The binder covered a largely helical patch near the start of its target, an AbiEi family antitoxin domain-containing protein from Atopobiaceae. The patch combined small and hydrophobic side chains with a few charged ones, and took in neighbouring loops. The binder, a 73-residue minibinder, met it with its second and third helices and the loop between them. All structures and binding outcomes here were computed, and none was measured.

The target sequence: MKAIDALKILAGLMASQRGFVTTAQAERAGVSRQALARLEGSGHIERVMPAVYRSCAAPSTREERVYAAWLILDRTKYAWERTRDENDAVASHATAAWLMGLGELNPEPLTFTSVERKQVRRCGIRTVKSRLQAQDVILVNSIPTTSPERTVLDLLRDGEDESLVANVLRDFASGGTTPISQAFRRRVDGMATRYGHPAGYPLFDAMIMEGARA

The starting binder: SELRKQFKEKSKGLSPEAQEILEKFFELLLIFKKNGMDVKELYKHMRFVAEDDDIPEEEYKKMAKIIMSLANQ

Co-folded model of the target and the binder:
Amino acid sequence: MKAIDALKILAGLMASQRGFVTTAQAERAGVSRQALARLEGSGHIERVMPAVYRSCAAPSTREERVYAAWLILDRTKYAWERTRDENDAVASHATAAWLMGLGELNPEPLTFTSVERKQVRRCGIRTVKSRLQAQDVILVNSIPTTSPERTVLDLLRDGEDESLVANVLRDFASGGTTPISQAFRRRVDGMATRYGHPAGYPLFDAMIMEGARA
Amino acid sequence: SELRKQFKEKSKGLSPEAQEILEKFFELLLIFKKNGMDVKELYKHMRFVAEDDDIPEEEYKKMAKIIMSLANQ
């Protein structure tokens, strides 16, 4: 394959995937590992994590590492093949809060939830098997992401620092156009004993008050 | 489109083989412009291709001049 043909194929794939391509996606399109290595060595693409490349011509975004991690979780499928897959990985927990600009949590390790187990042996990427319903998933910058309510519940189930979750909840509550449901409030209160509070403790109200002091 | 019309006019007189290569550079230019990609990186791609595919220097210079002219439109 001539270099120009490899570049044209990669430019098309990367343009459709925010400037990114996996090694497996490139190989599926007929671009060899050797061609990728030459293009990296010549400064045309850069490796941003094992088996994921970024075009040096693409604009940078703050969430680009989250997008790259999402790609590698199903490395042979193109992004446009995944947008309607209900079993696909969804950015969750602190990563989702960070994507939505809620609270002040560190997004790393980059955390994804899926209905089916997805094994990834990569430093800095964490996967969680859990049930997901359609209302649990939104798009943030074209990345499947847990809704604000599901994100808070995931953080509580994970045992995240109560004051950090309070900041996420407060930002969600203050910025939302949708009223907080009584069902969500009860689910938050149901997590109180995980934090050492007595049963029946009003965790939701306590977290809202703590955020308001900040 | 106006850019494609200019491309067709500027590429006249090149050999069929040169026109095929130049068409691919033009398609890269269109991808870069549509997606807000840095056109300076396109010039690096073009030099890399010329060296890797053994494109004669005089032929490369003609192609590069055409692409650079269109990129500034």

The first design made the swap F32N in the binder's second helix, where phenylalanine had rested against A57 in a target loop. Its predicted affinity was seemingly lower than that of the starting binder. No reliable pose emerged, so the new contacts were unknown. A small polar amide was probably a poor substitute for a broad ring over alanine's methyl group.

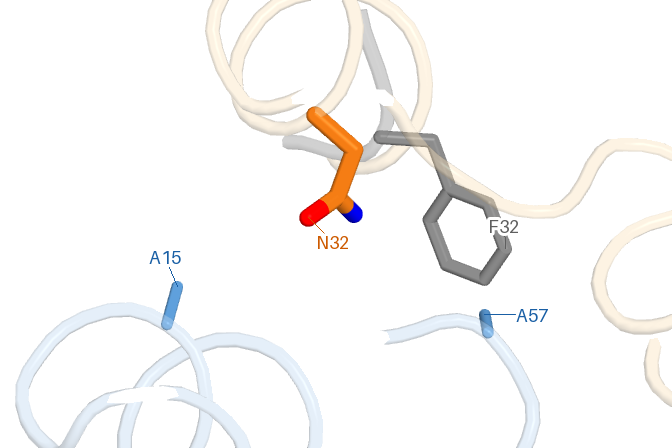
F32N laid onto the earlier pose near target A15 and A57, with the old side chain gray, the new one orange and target residues blue. Throughout, dashed lines are the polar contacts of just the one model drawn; the text goes by what most predictions agree on, which may be fewer bonds.

Next came F48E, in the third helix. This phenylalanine had sat among target A3, L39, S42 and H44. The binder's predicted hold on the target was far weaker, and the complex could not be placed with confidence. Glutamate likely cost both the ring's packing and the price of stripping water from a charge at a partly hydrophobic site.

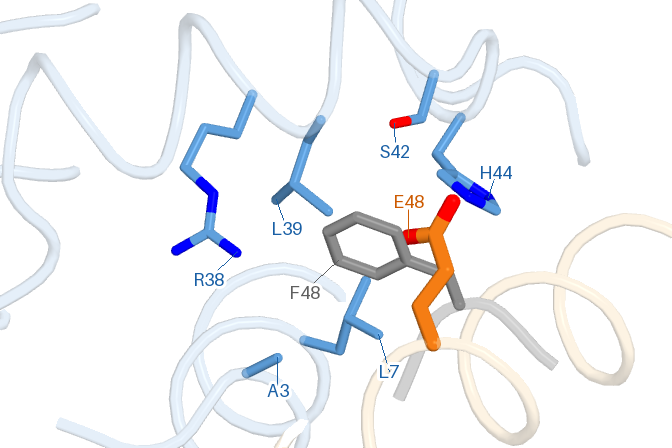
F48E laid onto the earlier pose, among target A3, L7, R38, L39, S42 and H44.

K24E reversed a charge in the second helix, where lysine had lain against target I4 and formed a salt bridge with D5. The prediction was that this binder might well bind less avidly. Its pose was also uncertain, but putting an acid near the acidic D5 plausibly turned attraction into repulsion.

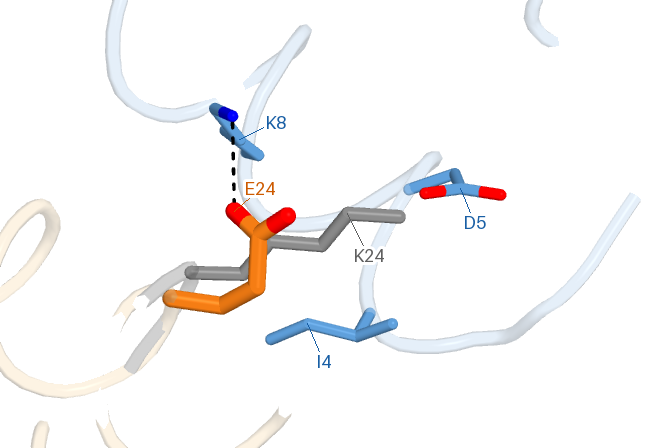
K24E beside target I4, D5 and K8.

E41M changed a third-helix glutamate that had leaned on target C56 and A57. For binding, the computed result was a gain over the starting binder. Methionine kept the same partners, while binder K44 picked up a hydrogen bond to the backbone of target S42 and contacts with G43 and H44. A flexible, uncharged side chain presumably suited the cysteine and alanine better than a carboxylate had. With E41M carried forward, this became the best design so far.

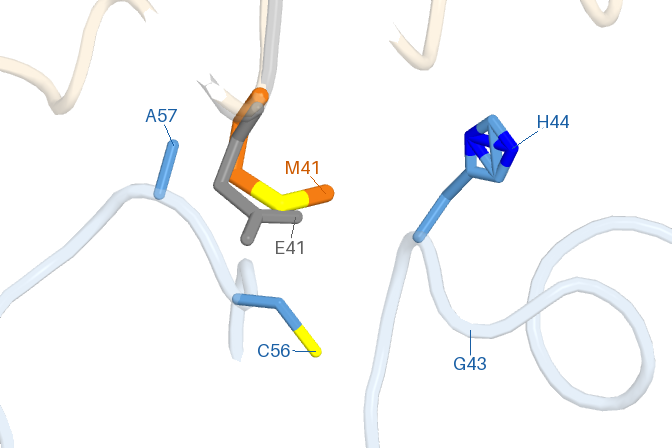
E41M with target G43, H44, C56 and A57.

K24V was made on that background, in which the lysine touched target I4 and K8 and paired with D5. Predicted binding after the swap was tentatively reduced. Valine reached only I4, and binder E27 and L28 both lost touch with target K8, breaking E27's salt bridge. A short hydrophobic group apparently supplied only part of what lysine offered, since it lacked both the reach and the charge.

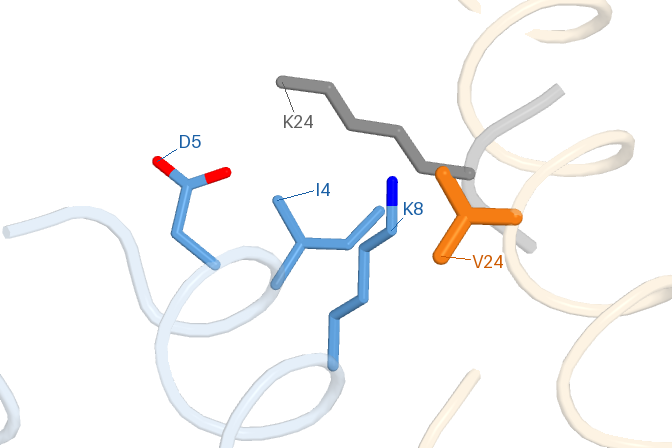
K24V near target I4, D5 and K8.

E27H replaced that second-helix glutamate, which had lain along target K8 and paired with its charge. Given this swap, the model expected greatly diminished binding. Histidine still touched K8, with a hydrogen bond in place of the salt bridge, and binder K44 slipped off target G43. These modest changes did not explain so large a drop, though a rigid ring may have fitted awkwardly where a flexible chain had been.

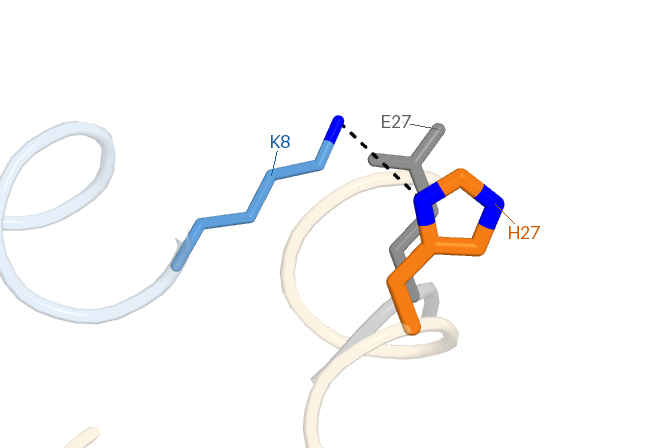
E27H next to target K8.

K24R exchanged one basic residue for another at the position that met target I4, D5 and K8. Relative to the best design so far, modelled affinity appeared much lower. There was no trustworthy pose to inspect. Positive charge alone did not seem to be enough, and arginine's wider, flatter tip may not have fitted the space that lysine used.

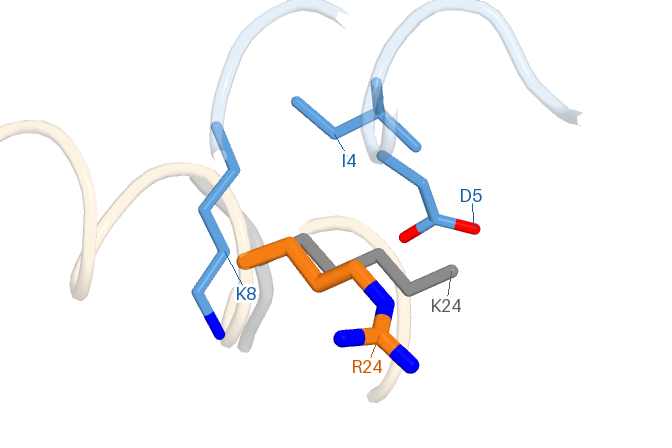
K24R alongside target I4, D5 and K8.

F48H put a smaller, more polar ring in place of the phenylalanine that contacted target A3, L39, S42 and H44. This variant's computed grip on the target was weaker. Histidine stayed against S42 and H44 and hydrogen-bonded to the S42 backbone, but no longer reached A3 or L39. Binder K44 lost its links to target S42 and H44, and binder D52 came away from A3. The new hydrogen bond evidently did not repay the lost hydrophobic packing.

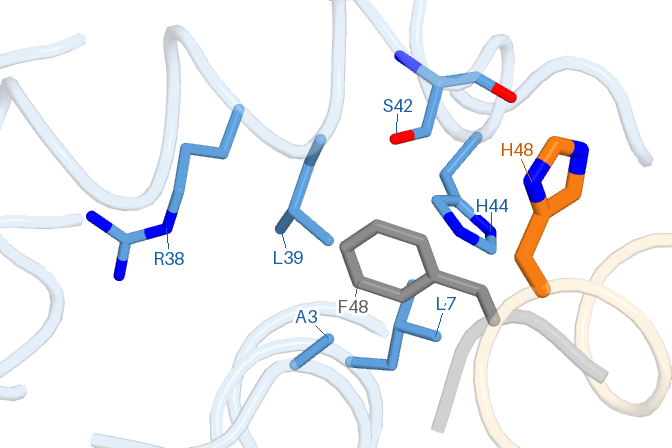
F48H among target A3, L7, R38, L39, S42 and H44.

M37V altered the binder's connecting loop, where methionine had rested on target A57. Going by the prediction, this binder might well bind less avidly. Valine only grazed target A15, and the pose shifted. Binder K44 and H45 now met target C56, and F48 met G43, but M41 left C56. Binder D38 also lost A57, including the hydrogen bond between their backbones. Methionine's length had probably helped keep the two loops aligned.

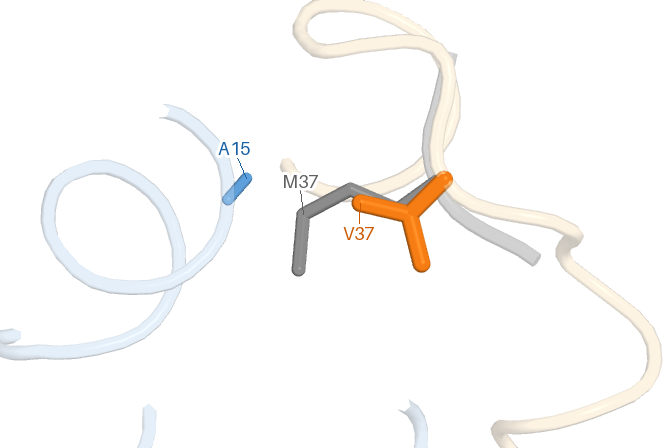
M37V near target A15, with the old binder laid onto the new pose.

D52E lengthened a third-helix acid by one methylene group. The aspartate had touched target A3 and formed a salt bridge with target R38. The predicted result for binding was a large gain over the best design so far. Glutamate kept A3, yet the salt bridge was absent from this structure, and binder K44 lost target G43, so the contacts did not account for the gain. One possibility is that glutamate, which favors helices more than aspartate does, steadied the binder. D52E was kept alongside E41M.

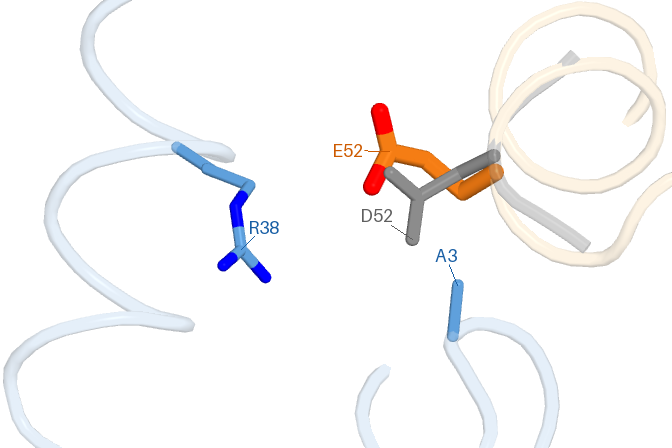
D52E with target A3 and R38.

I31A trimmed a second-helix isoleucine that had sat against target A11. Computed binding after the swap was, tentatively, much reduced. Alanine made no lasting contact with the target. Binder K24 and L28 also drew away from target K8, and F48 from A3. Because A11 is so small, the binder probably had to supply the bulk here, and removing it seemed to loosen the packing further along.

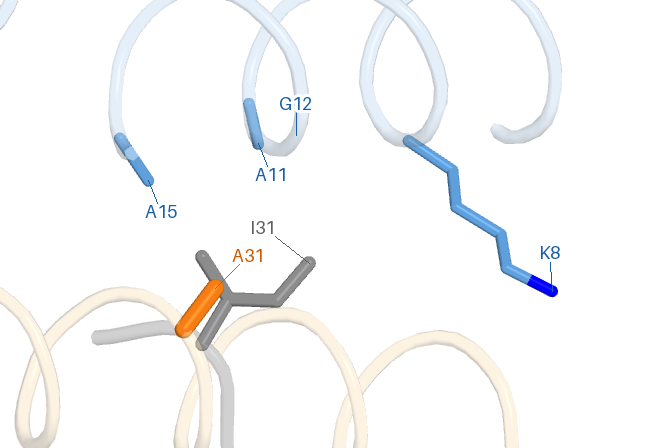
I31A facing target K8, A11, G12 and A15.

F32Y added a hydroxyl to the ring that lay on target A57. For this swap, the model expected improved binding. Tyrosine stayed on A57, while binder M37 gained a contact with target A15 and binder K44 returned to G43. No hydrogen bond to the target appeared for the hydroxyl, so the benefit may have come from slightly different seating of the ring and nearby loop. F32Y joined E41M and D52E in the best design so far.

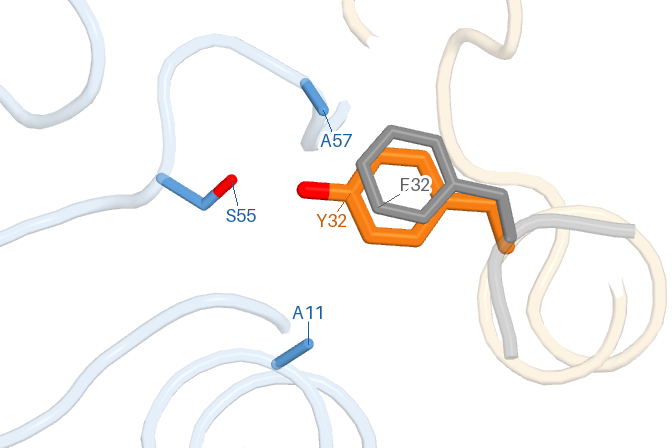
F32Y near target A11, S55 and A57.

V49W enlarged a third-helix valine that had nestled against target A3 and I4. Predicted affinity seemed to be far below that of the best design so far. Tryptophan kept both partners, reached target R38 and H44, and hydrogen-bonded to H44. However, binder K44 lost target G43 and H44, and binder K24 lost K8. The large ring probably crowded the interface and displaced other residues, a reminder that extra contacts at one position can be costly elsewhere.

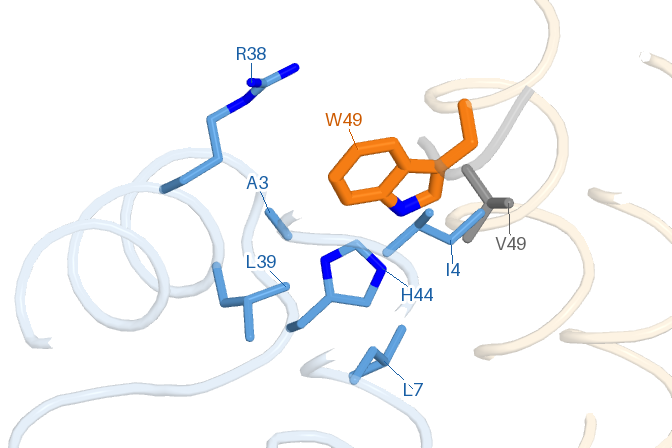
V49W among target A3, I4, L7, R38, L39 and H44.

F48V offered a small hydrophobic group in place of the ring spanning target A3, L39, S42 and H44. The binder's modelled hold was much weaker. Valine touched only H44, binder V49 and E52 both left target A3, and binder K44 left H44. Being hydrophobic was apparently insufficient without the size to fill the site.

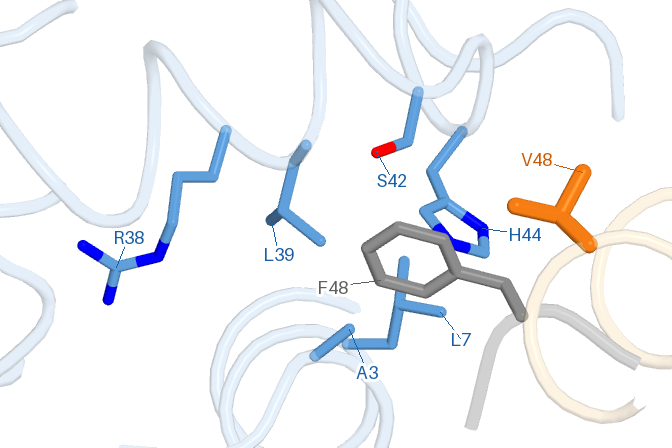
F48V surrounded by target A3, L7, R38, L39, S42 and H44.

Y32H exchanged the newly adopted tyrosine, which covered target A57, for histidine. By the prediction, this binder might well bind far less avidly. Histidine merely brushed A57, and although the backbone of binder K44 gained a hydrogen bond to target H44, that did not compensate. As with asparagine earlier, a smaller, more polar group likely left too little surface against the target loop.

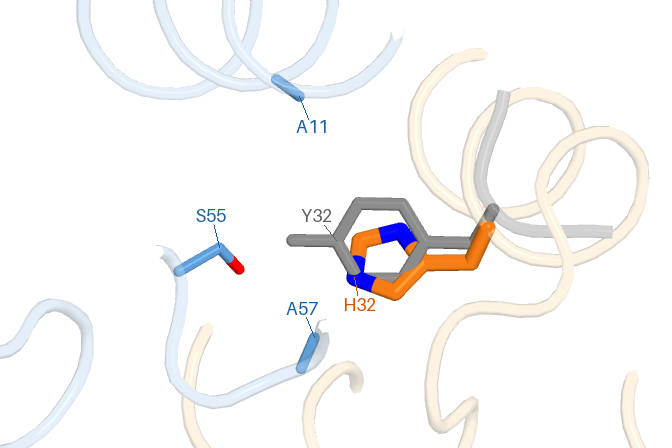
Y32H near target A11, S55 and A57.

E27Q removed the charge, but kept the shape, of the glutamate that lay along target K8 in a salt bridge. The computed result for binding was rough parity with the best design so far, and the swap was not retained. Glutamine stayed against K8 and hydrogen-bonded to it. The charge therefore seemed dispensable. Histidine had made the same kinds of contact on an earlier background, which suggested that its shape had been the problem.

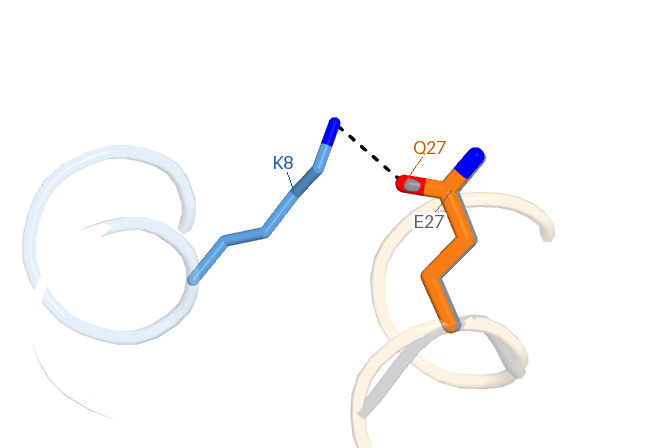
E27Q beside target K8.

D53E lengthened a third-helix aspartate that had touched target K2 and A3 and hydrogen-bonded to the backbone of A3 and I4. Predicted binding was, tentatively, about unchanged. Glutamate gave up A3 and those hydrogen bonds, but stayed on K2 and formed a salt bridge with it. Binder E52 also lost target A3, and binder K44 lost G43. Capping the start of the target helix had apparently been traded for a charge pair of similar worth, and aspartate stayed.

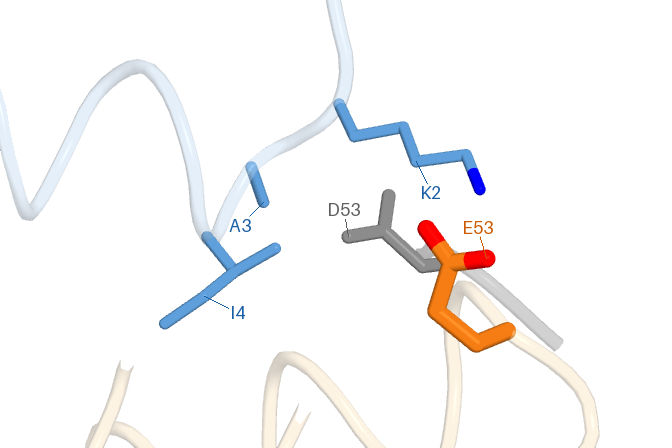
D53E with target K2, A3 and I4.

F48Y placed a hydroxyl on the ring seated among target A3, L39, S42 and H44. With this swap, the model expected essentially unaltered binding. Tyrosine kept all the same partners, so the six-membered ring probably did the work, with the hydroxyl merely tolerated. Phenylalanine was retained.

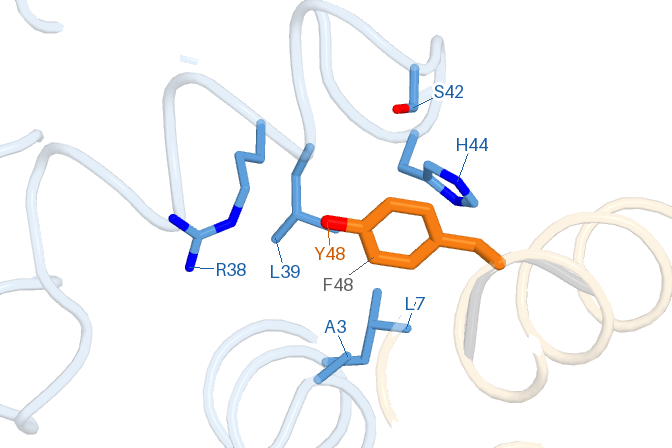
F48Y among target A3, L7, R38, L39, S42 and H44.

The best design overall carried F32Y, E41M and D52E, and was predicted to bind far better than the starting binder. Its interface was modelled with confidence, and in this structure binder E52 did form a salt bridge with target R38.

The final sequence: SELRKQFKEKSKGLSPEAQEILEKFFELLLIYKKNGMDVKMLYKHMRFVAEEDDIPEEEYKKMAKIIMSLANQ

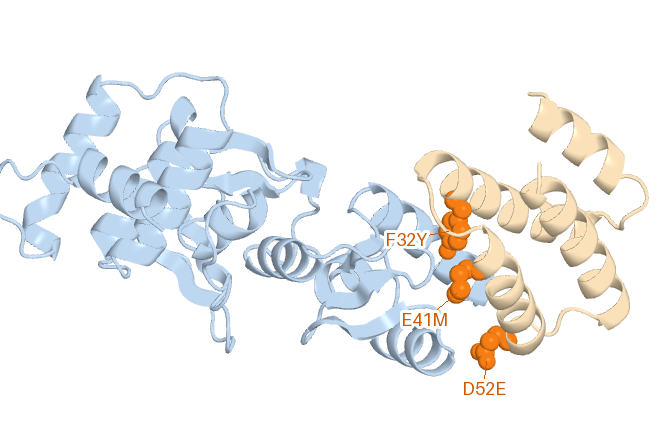
The whole final complex, with the target pale blue, the binder pale orange and the side chains that differ from the start as orange spheres.

For this target, the predictions favored hydrophobic side chains sized to their sites. Binder position 48 needed phenylalanine or tyrosine against target A3, L39, S42 and H44. Position 31 needed isoleucine's bulk over A11, whereas position 49 did better with compact valine than with tryptophan. Around target C56 and A57, the preferred residues were tyrosine at binder position 32 and methionine at 37 and 41, with the backbone of binder D38 hydrogen-bonded to A57.

Among the polar positions, the predictions favored lysine at 24, facing target D5, and glutamate or glutamine at 27, along target K8. Glutamate was preferred at 52, and either acid served at 53. They argued against small or charged replacements for the large rings, histidine at 27, 32 or 48, shortening 31 or 37, overfilling 49, and treating arginine as interchangeable with lysine at 24.